# Substitutions in a minibinder designed against 2-aminomuconate deaminase

The starting design was a helical minibinder of 68 residues, and its target was 2-aminomuconate deaminase from Burkholderiales. All structures and outcomes described here were computed, not measured in an experiment.

Target sequence: MTPAPAPLANYSDVRRSGQQLYVSGTTARLADGVAGVTVGPAGAKTYDVGAQTDVILQKIDTALRPHGSSVGRCVAMTCYLVDMADFAAFNEAYNRWFPPQVVTPTRTCVAVLALPHPDMRVEITAIAGLPERDEGPGTSD

Starting design: SEELAKKRRKEMLKIAKQAKKQGKPTIQVYIELNGGTLTDKDLNIWANTMTLLRAMAKAKGIKPDFLN

The predicted pose of the binder on its target:
Amino acid sequence: MTPAPAPLANYSDVRRSGQQLYVSGTTARLADGVAGVTVGPAGAKTYDVGAQTDVILQKIDTALRPHGSSVGRCVAMTCYLVDMADFAAFNEAYNRWFPPQVVTPTRTCVAVLALPHPDMRVEITAIAGLPERDEGPGTSD
Amino acid sequence: SEELAKKRRKEMLKIAKQAKKQGKPTIQVYIELNGGTLTDKDLNIWANTMTLLRAMAKAKGIKPDFLN
């Protein structure tokens, strides 16, 4: 039979505490490297911060789903950029995930000196709620 | 391959237009059309394809606002 996989790192992608789920800092790192990186002439790199943001938010959603939650149930987001010049591209992608018809999470967005890999332009941590029975359809005025 | 990449770009343009009509991020529509689950490989393909489409539109002077 196939042996159990060895642990790769000592952290949880998602940790439940009470009715909240705490999502580890998430970047656009994938198995083959960081998403949204283009190498142009003379080896210069350019970054698609919108794509990195979409990958991050999708990874958060995917991580939450086995716990009965989703990115739409996030209540607090902390967003780290390495260069605030990227804010407009980041914000445009981010806002498509939280359109006016949904309850949006709180947000902090700050610049940091670096993330764990130079190709990472964005990192997001999140806290999400679980579906609550108190949110049943009979609670409106 | 070159032909596979071209096919991916054509498919992604259709998905992006559908996503715009639905008011959703393109990646979410891509996931739904691919059975609701994406591997890291699938995410990388999506990201590279979208980035290339945005770059091609920019080089042609076309606004890429339908690609998000």

The binder's Pro25, in a loop, rested against target Arg96 and Trp97. From helix 2, Ile27 reached target Asp54, Val55, Gln58 and Trp97, while Gln28 and Ile31 met Trp97 and Gln58, respectively. The binder's Asp40, Leu43 and Asn44 gathered around Leu30 in a target loop. Farther along helix 3, Trp46 lay against the target helix bearing Asp54, and Thr51 and Arg54 engaged target Asp48. The binder's last residue, Asn68, touched target Arg96.

## 1. N44R

Asn44, in binder helix 3, lay against target Leu30. With arginine there, predicted binding was stronger, and this variant became the working design. Arg44 kept the Leu30 contact, formed a salt bridge with target Asp32 and hydrogen-bonded to the backbone of target Gly33 and Val34. A longer polar side chain may fit this loop better.

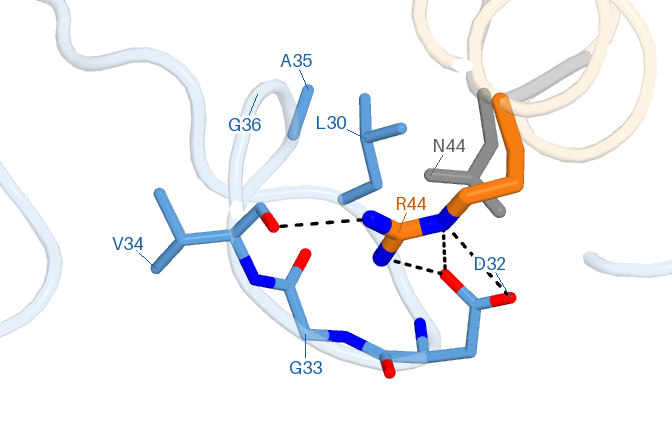
N44R beside target Leu30, Asp32, Gly33 and Val34, with the old side chain gray, the new one orange and target residues blue. In every panel, a dashed line is a polar contact in that particular model; only those that persist from model to model count as bonds in the text.

## 2. P25F and Q28L

The binder's Pro25 contacted target Arg96 and Trp97, and its Gln28 also leaned on Trp97. Substituting phenylalanine and leucine was strongly disfavored by the calculation. Neither new residue held a lasting contact, and the binder shifted: its Ile27 left target Asp54, Val55 and Gln58, while its Glu32 approached the like-charged target Asp61. Either substitution could have unseated it.

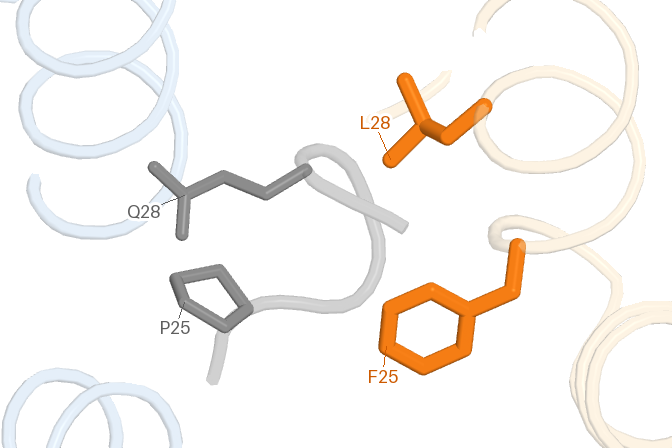
P25F and Q28L, with the old binder laid onto the new pose and no target residue near enough to draw.

## 3. I27L

Ile27 of binder helix 2 spanned target Asp54, Val55, Gln58 and Trp97. Its isomer leucine came out behind in the prediction. Leu27 retained Asp54 and Gln58 but lost Val55 and Trp97, suggesting that the branching of the side chain matters here as well as its hydrophobicity.

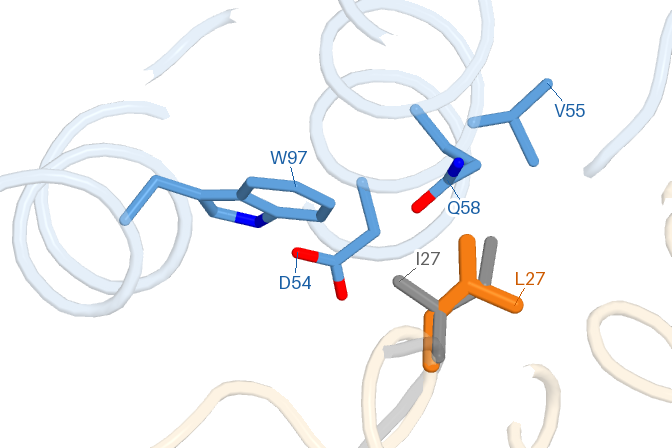
I27L among target Asp54, Val55, Gln58 and Trp97.

## 4. P25I

This variant changed only the binder's Pro25, which sat against target Arg96 and Trp97. Isoleucine was predicted to destabilize the complex severely, and the binder could not be placed reliably. Proline restricts its own backbone, so it may hold the loop in a shape that presents helix 2 to the target.

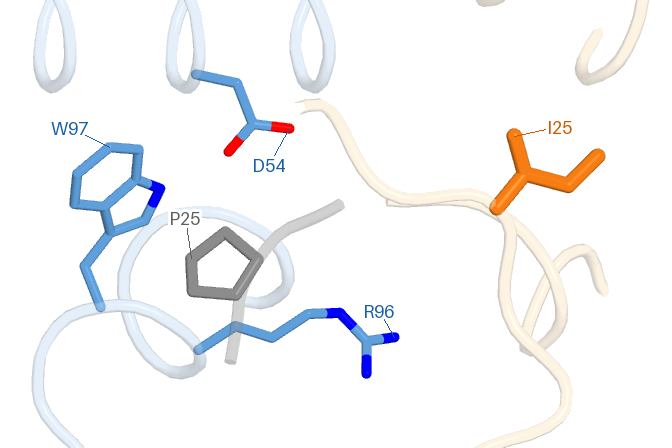
P25I laid onto the earlier design's pose, near target Asp54, Arg96 and Trp97.

## 5. G23N and L67Y

The binder loop residues Gly23 and Leu67 each only grazed target Arg96. Replacing them with asparagine and tyrosine was expected to hurt. Both still brushed Arg96, with Asn23 also skimming target Pro99 and Gln101, and Tyr67 target Glu92. Such faint contacts did not explain the loss.

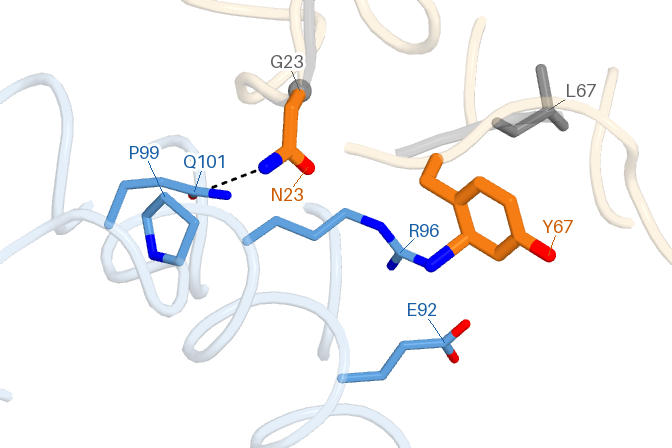
G23N and L67Y near target Glu92, Arg96, Pro99 and Gln101.

## 6. W46Y and L52R

In binder helix 3, Trp46 covered target Ala51, Asp54 and Val55, whereas Leu52 had no persistent partner on the target. The tyrosine and arginine pair came out ahead in the prediction, and both entered the working design.

Tyr46 lay against target Asp54 and hydrogen-bonded to it, although the binder's Ile27 lost touch with target Val55. Arg52 remained unengaged. A hydroxyl plausibly suits the carboxylate of Asp54, but neither substitution was tested alone.

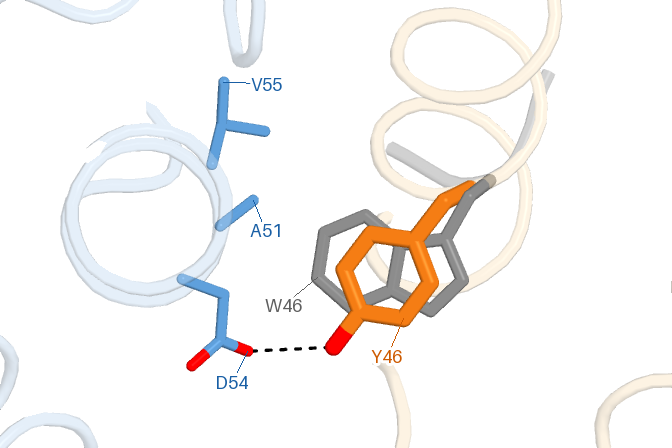
W46Y beside target Ala51, Asp54 and Val55.

## 7. I27F and L67M

The binder's Ile27 now contacted target Asp54, Gln58 and Trp97, and its Leu67 lightly touched target Arg96. With phenylalanine and methionine in their places, predicted binding was much weaker, and no dependable arrangement of the complex emerged. An aromatic ring may be too bulky where even leucine was disfavored, though Met67 could have contributed.

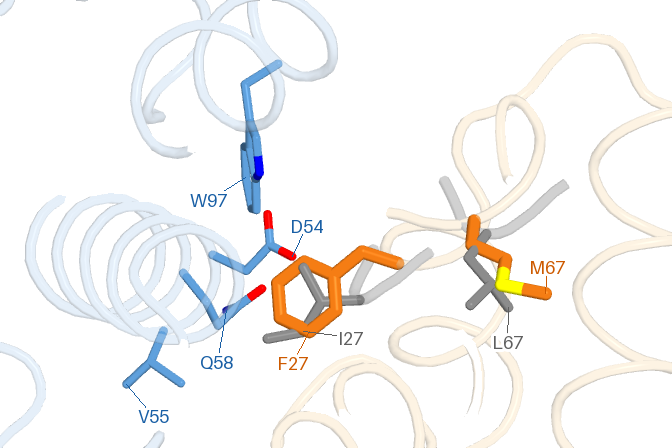
I27F and L67M, with target Asp54, Val55, Gln58 and Trp97.

## 8. T51S and D65L

Thr51 in binder helix 3 rested on target Asp48 and hydrogen-bonded to it, while the binder's loop residue Asp65 made no regular contact. The calculation heavily disfavored serine and leucine at these positions.

Ser51 preserved both interactions with Asp48, and Leu65 just reached target Glu92. Elsewhere, the binder's Tyr46 lost its packing against target Asp54. That may have mattered, but the contacts gave no clear account of so large a drop.

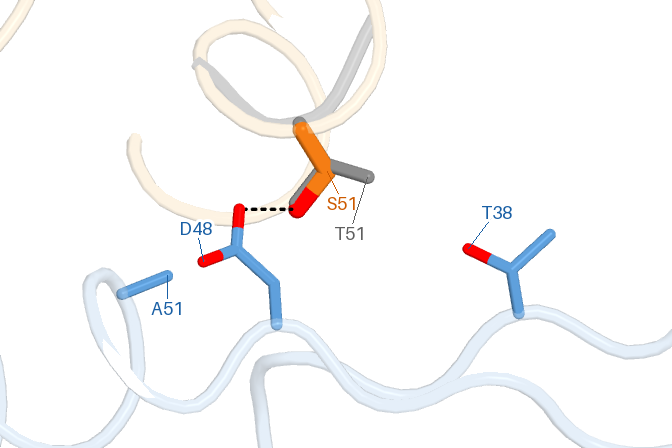
T51S near target Thr38, Asp48 and Ala51.

## 9. D40N

Asp40, in the binder loop before helix 3, touched target Leu30 and hydrogen-bonded to the backbone of target Ala31. Its neutral counterpart, asparagine, fell far behind in the prediction. Asn40 lay against both residues, but the hydrogen bond was gone. A carboxylate is a stronger acceptor than an amide, which may explain the cost of so small a change.

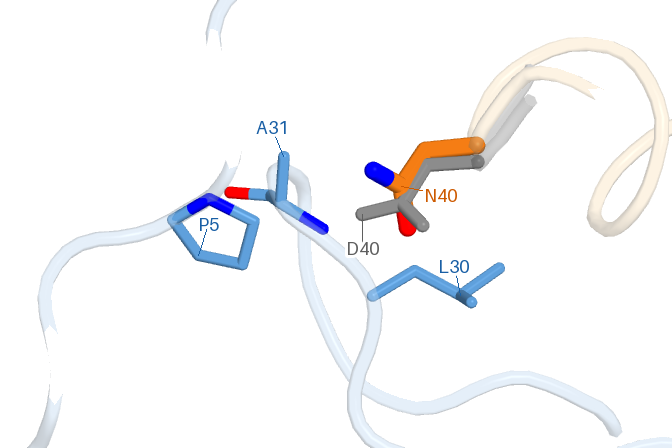
D40N beside target Pro5, Leu30 and Ala31.

## 10. E11Q and I31A

Glu11 in binder helix 1 had no stable contact with the target, and Ile31 in helix 2 by now only brushed target Gln58. Together, glutamine and alanine were predicted to stabilize the complex, and both were carried into the working design.

Neither gained a contact itself. The binder's Leu43, however, now reached target Val55, and its Arg54 drew near the like-charged target Arg96. A smaller residue at position 31 may have let the helices settle differently, although removing the charge at position 11 could also have helped.

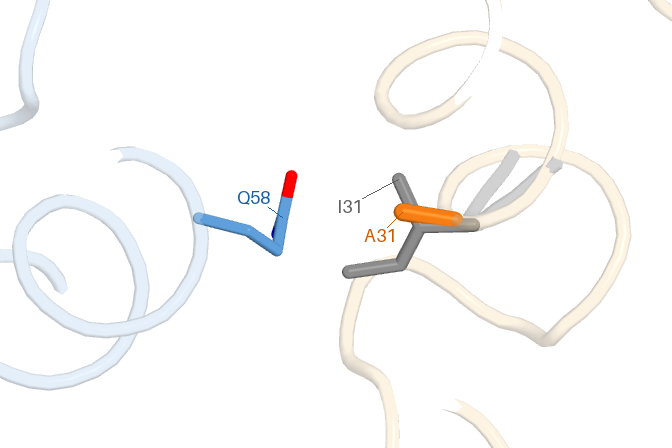
I31A next to target Gln58.

## 11. R44E

This substitution reversed the charge of the binder's Arg44, which contacted target Leu30, paired with Asp32 and bonded to the backbone of Gly33 and Val34. Predicted binding was essentially unchanged, and the working design kept arginine.

Glu44 still lay on Leu30 but lost the polar bonds and sat near the negative Asp32, while the binder's Ile27 regained target Val55. The salt bridge therefore seemed dispensable, and arginine's earlier advantage may have owed more to length than to charge.

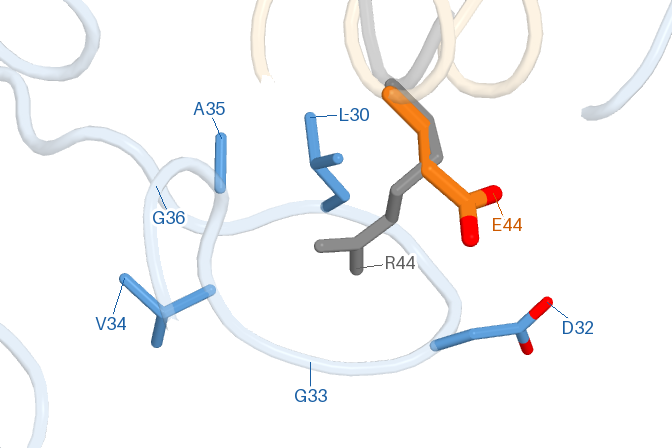
R44E beside target Leu30, Asp32, Gly33 and Val34.

## 12. Y46K

The binder's Tyr46 both pressed against target Asp54 and hydrogen-bonded to it. Lysine in its place was expected to hurt greatly. Lys46 formed a salt bridge with Asp54 but lost the packing, suggesting that a flexible charged chain could not replace the broad surface of a ring.

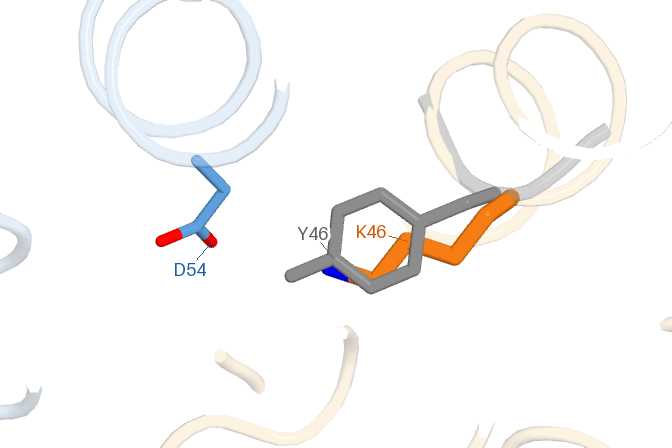
Y46K facing target Asp54.

## 13. D40F and T51K

The binder's Asp40 engaged target Leu30 and the Ala31 backbone, and its Thr51 bonded to target Asp48. Introducing phenylalanine and lysine made predicted binding far weaker.

Phe40 spread over target Ala4, Pro5, Leu30 and Lys59 without the backbone bond, and Lys51 left Asp48 for the backbone of target Val37. The binder's Tyr46 also lost its hold on target Asp54. The added hydrophobic contact apparently could not repay these combined losses.

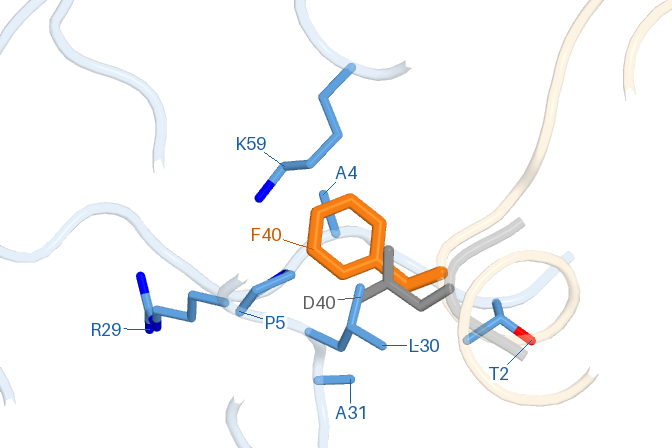
D40F among target Ala4, Pro5, Leu30, Ala31 and Lys59.

## 14. D40W and R44K

Asp40 and Arg44 of the binder both gripped the target loop from Leu30 to Val34. The variant with tryptophan and lysine was disfavored by the calculation. Trp40 met target Pro5, Leu30 and Lys59, and Lys44 kept Leu30 and the Asp32 salt bridge. Neither bonded to the loop's backbone, a possible reason for the decline.

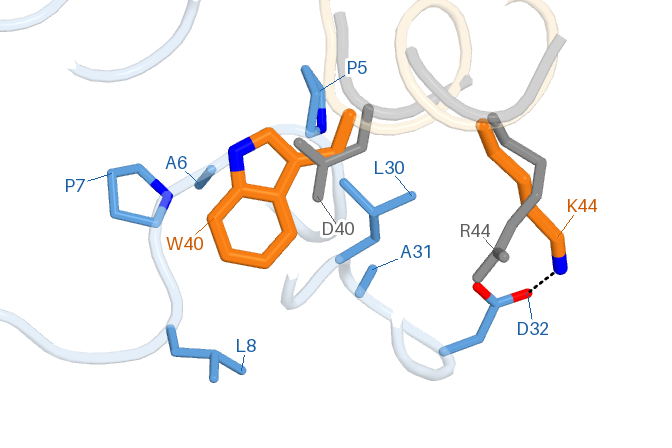
D40W and R44K near target Pro5, Leu30, Ala31 and Asp32.

## 15. D40N and R44H

Here asparagine replaced the binder's Asp40, which bonded to target Ala31, and histidine replaced its Arg44, the partner of target Asp32. The pair was predicted to destabilize the complex.

Asn40 touched target Leu30 without the backbone bond, again a likely cost. His44 lay against target Leu30 and Gly33 and hydrogen-bonded to Asp32. The penalty was milder than for D40N alone, but the working design had changed in between, so histidine could not be credited.

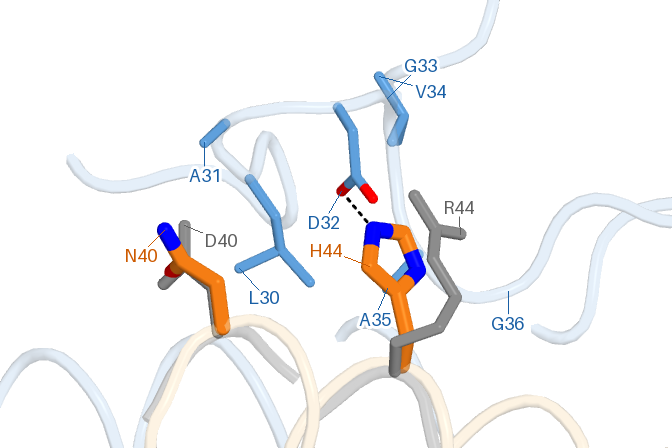
D40N and R44H along the target loop containing Leu30, Ala31, Asp32 and Gly33.

## 16. K24R and L43I

The binder's loop residue Lys24 grazed target Arg96, while Leu43 in helix 3 nestled among target Leu30, Val55, Gln58 and Lys59. Arginine and isoleucine came out about level in the prediction and were not adopted. Arg24 made no lasting contact, and Ile43 kept only Leu30 and Val55. Those hydrophobic partners may be the ones that matter most at this position.

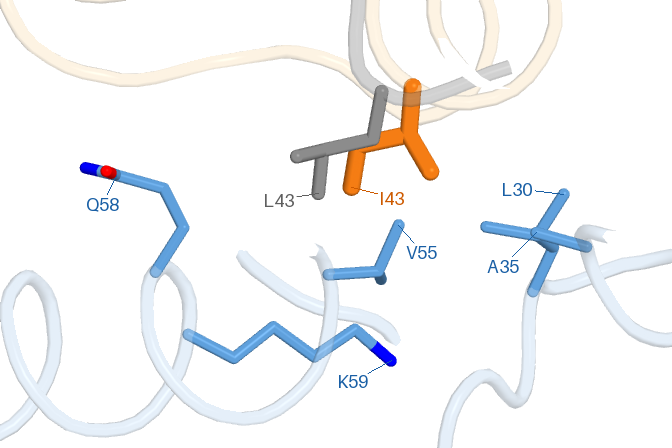
L43I among target Leu30, Val55, Gln58 and Lys59.

## 17. R54K

Arg54 in binder helix 3 formed a salt bridge with target Asp48 and lay close to target Arg96. The calculation showed no real preference between it and lysine, so arginine stayed. Lys54 preserved the salt bridge without the close approach to Arg96, suggesting that either positive residue could serve.

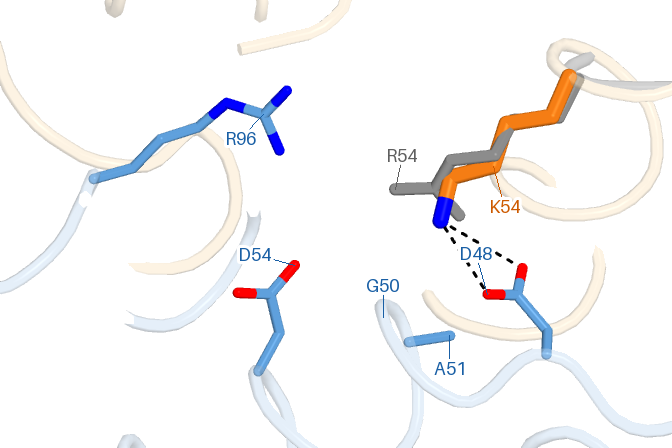
R54K with target Asp48, Asp54 and Arg96.

## 18. R54E and N68W

The binder's Arg54 paired with target Asp48, and its terminal Asn68 leaned on target Arg96. Predicted binding was weaker with glutamate and tryptophan. Glu54 put a negative charge beside Asp48, while Trp68 maintained the Arg96 contact. Trading a salt bridge for repulsion was a plausible cause, though the tryptophan's share remained unknown.

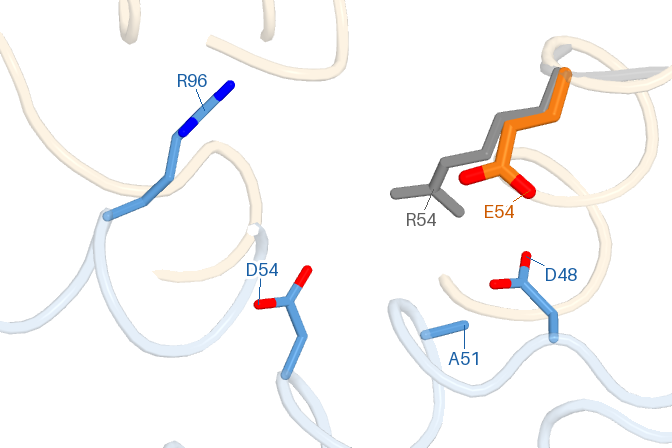
R54E with target Asp48, Asp54 and Arg96.

## 19. P25W

Tryptophan replaced the binder's Pro25, the loop residue seated on target Arg96 and Trp97. This variant came out far behind in the prediction. Trp25 touched Arg96 but not Trp97, and the binder's Gln28 lost Trp97 too. As with isoleucine and phenylalanine, a larger residue seemed unable to reproduce proline's compact, rigid fit.

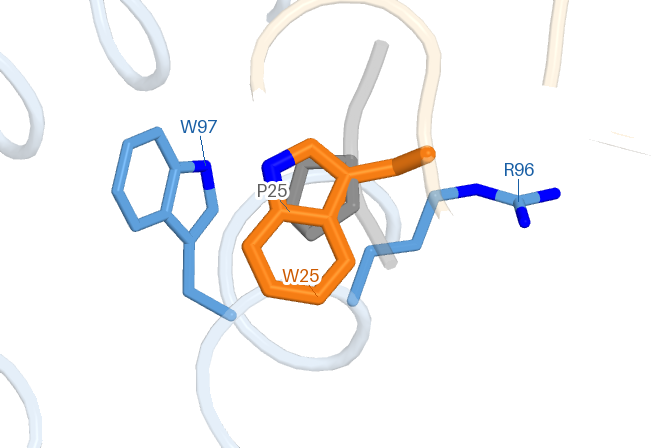
P25W beside target Arg96 and Trp97.

## The final design

The best design was variant 10, carrying E11Q, I31A, N44R, W46Y and L52R. Its predicted binding was much stronger than that of the starting design, and its interface was modelled with confidence.

Final design: SEELAKKRRKQMLKIAKQAKKQGKPTIQVYAELNGGTLTDKDLRIYANTMTRLRAMAKAKGIKPDFLN

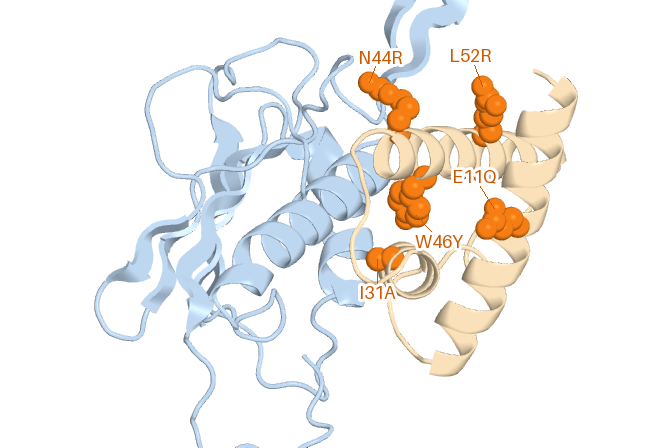
The whole final complex, with the target pale blue, the binder pale orange and side chains that differ from the start as orange spheres.

## What this target wants from a binder

Around target Arg96 and Trp97, the predictions favor a precise, compact fit: proline at binder position 25 and isoleucine at 27, with Gln28 alongside. At the target's Leu30 loop, they favor aspartate at binder position 40, bonded to the Ala31 backbone, and a branched hydrophobic residue at 43. Position 44 appears to suit a long polar side chain, with arginine and glutamate faring alike.

Against target Asp54, the favored designs place a tyrosine at binder position 46, supplying both packing and a hydrogen bond. Near target Asp48, they keep threonine at 51 and a positive residue at 54. They also carry Gln11, Ala31 and Arg52 in the binder, although the separate effects of these are unknown.

The predictions argue against bulky replacements at 25 or 27, giving up the carboxylate at 40, and exchanging the ring at 46 for lysine. Less certainly, since the evidence came from paired substitutions, they also disfavor changing Thr51 or putting a negative charge at 54. Overall, they favor preserving close fit and the backbone bond from Asp40 over simply adding bulk or a salt bridge.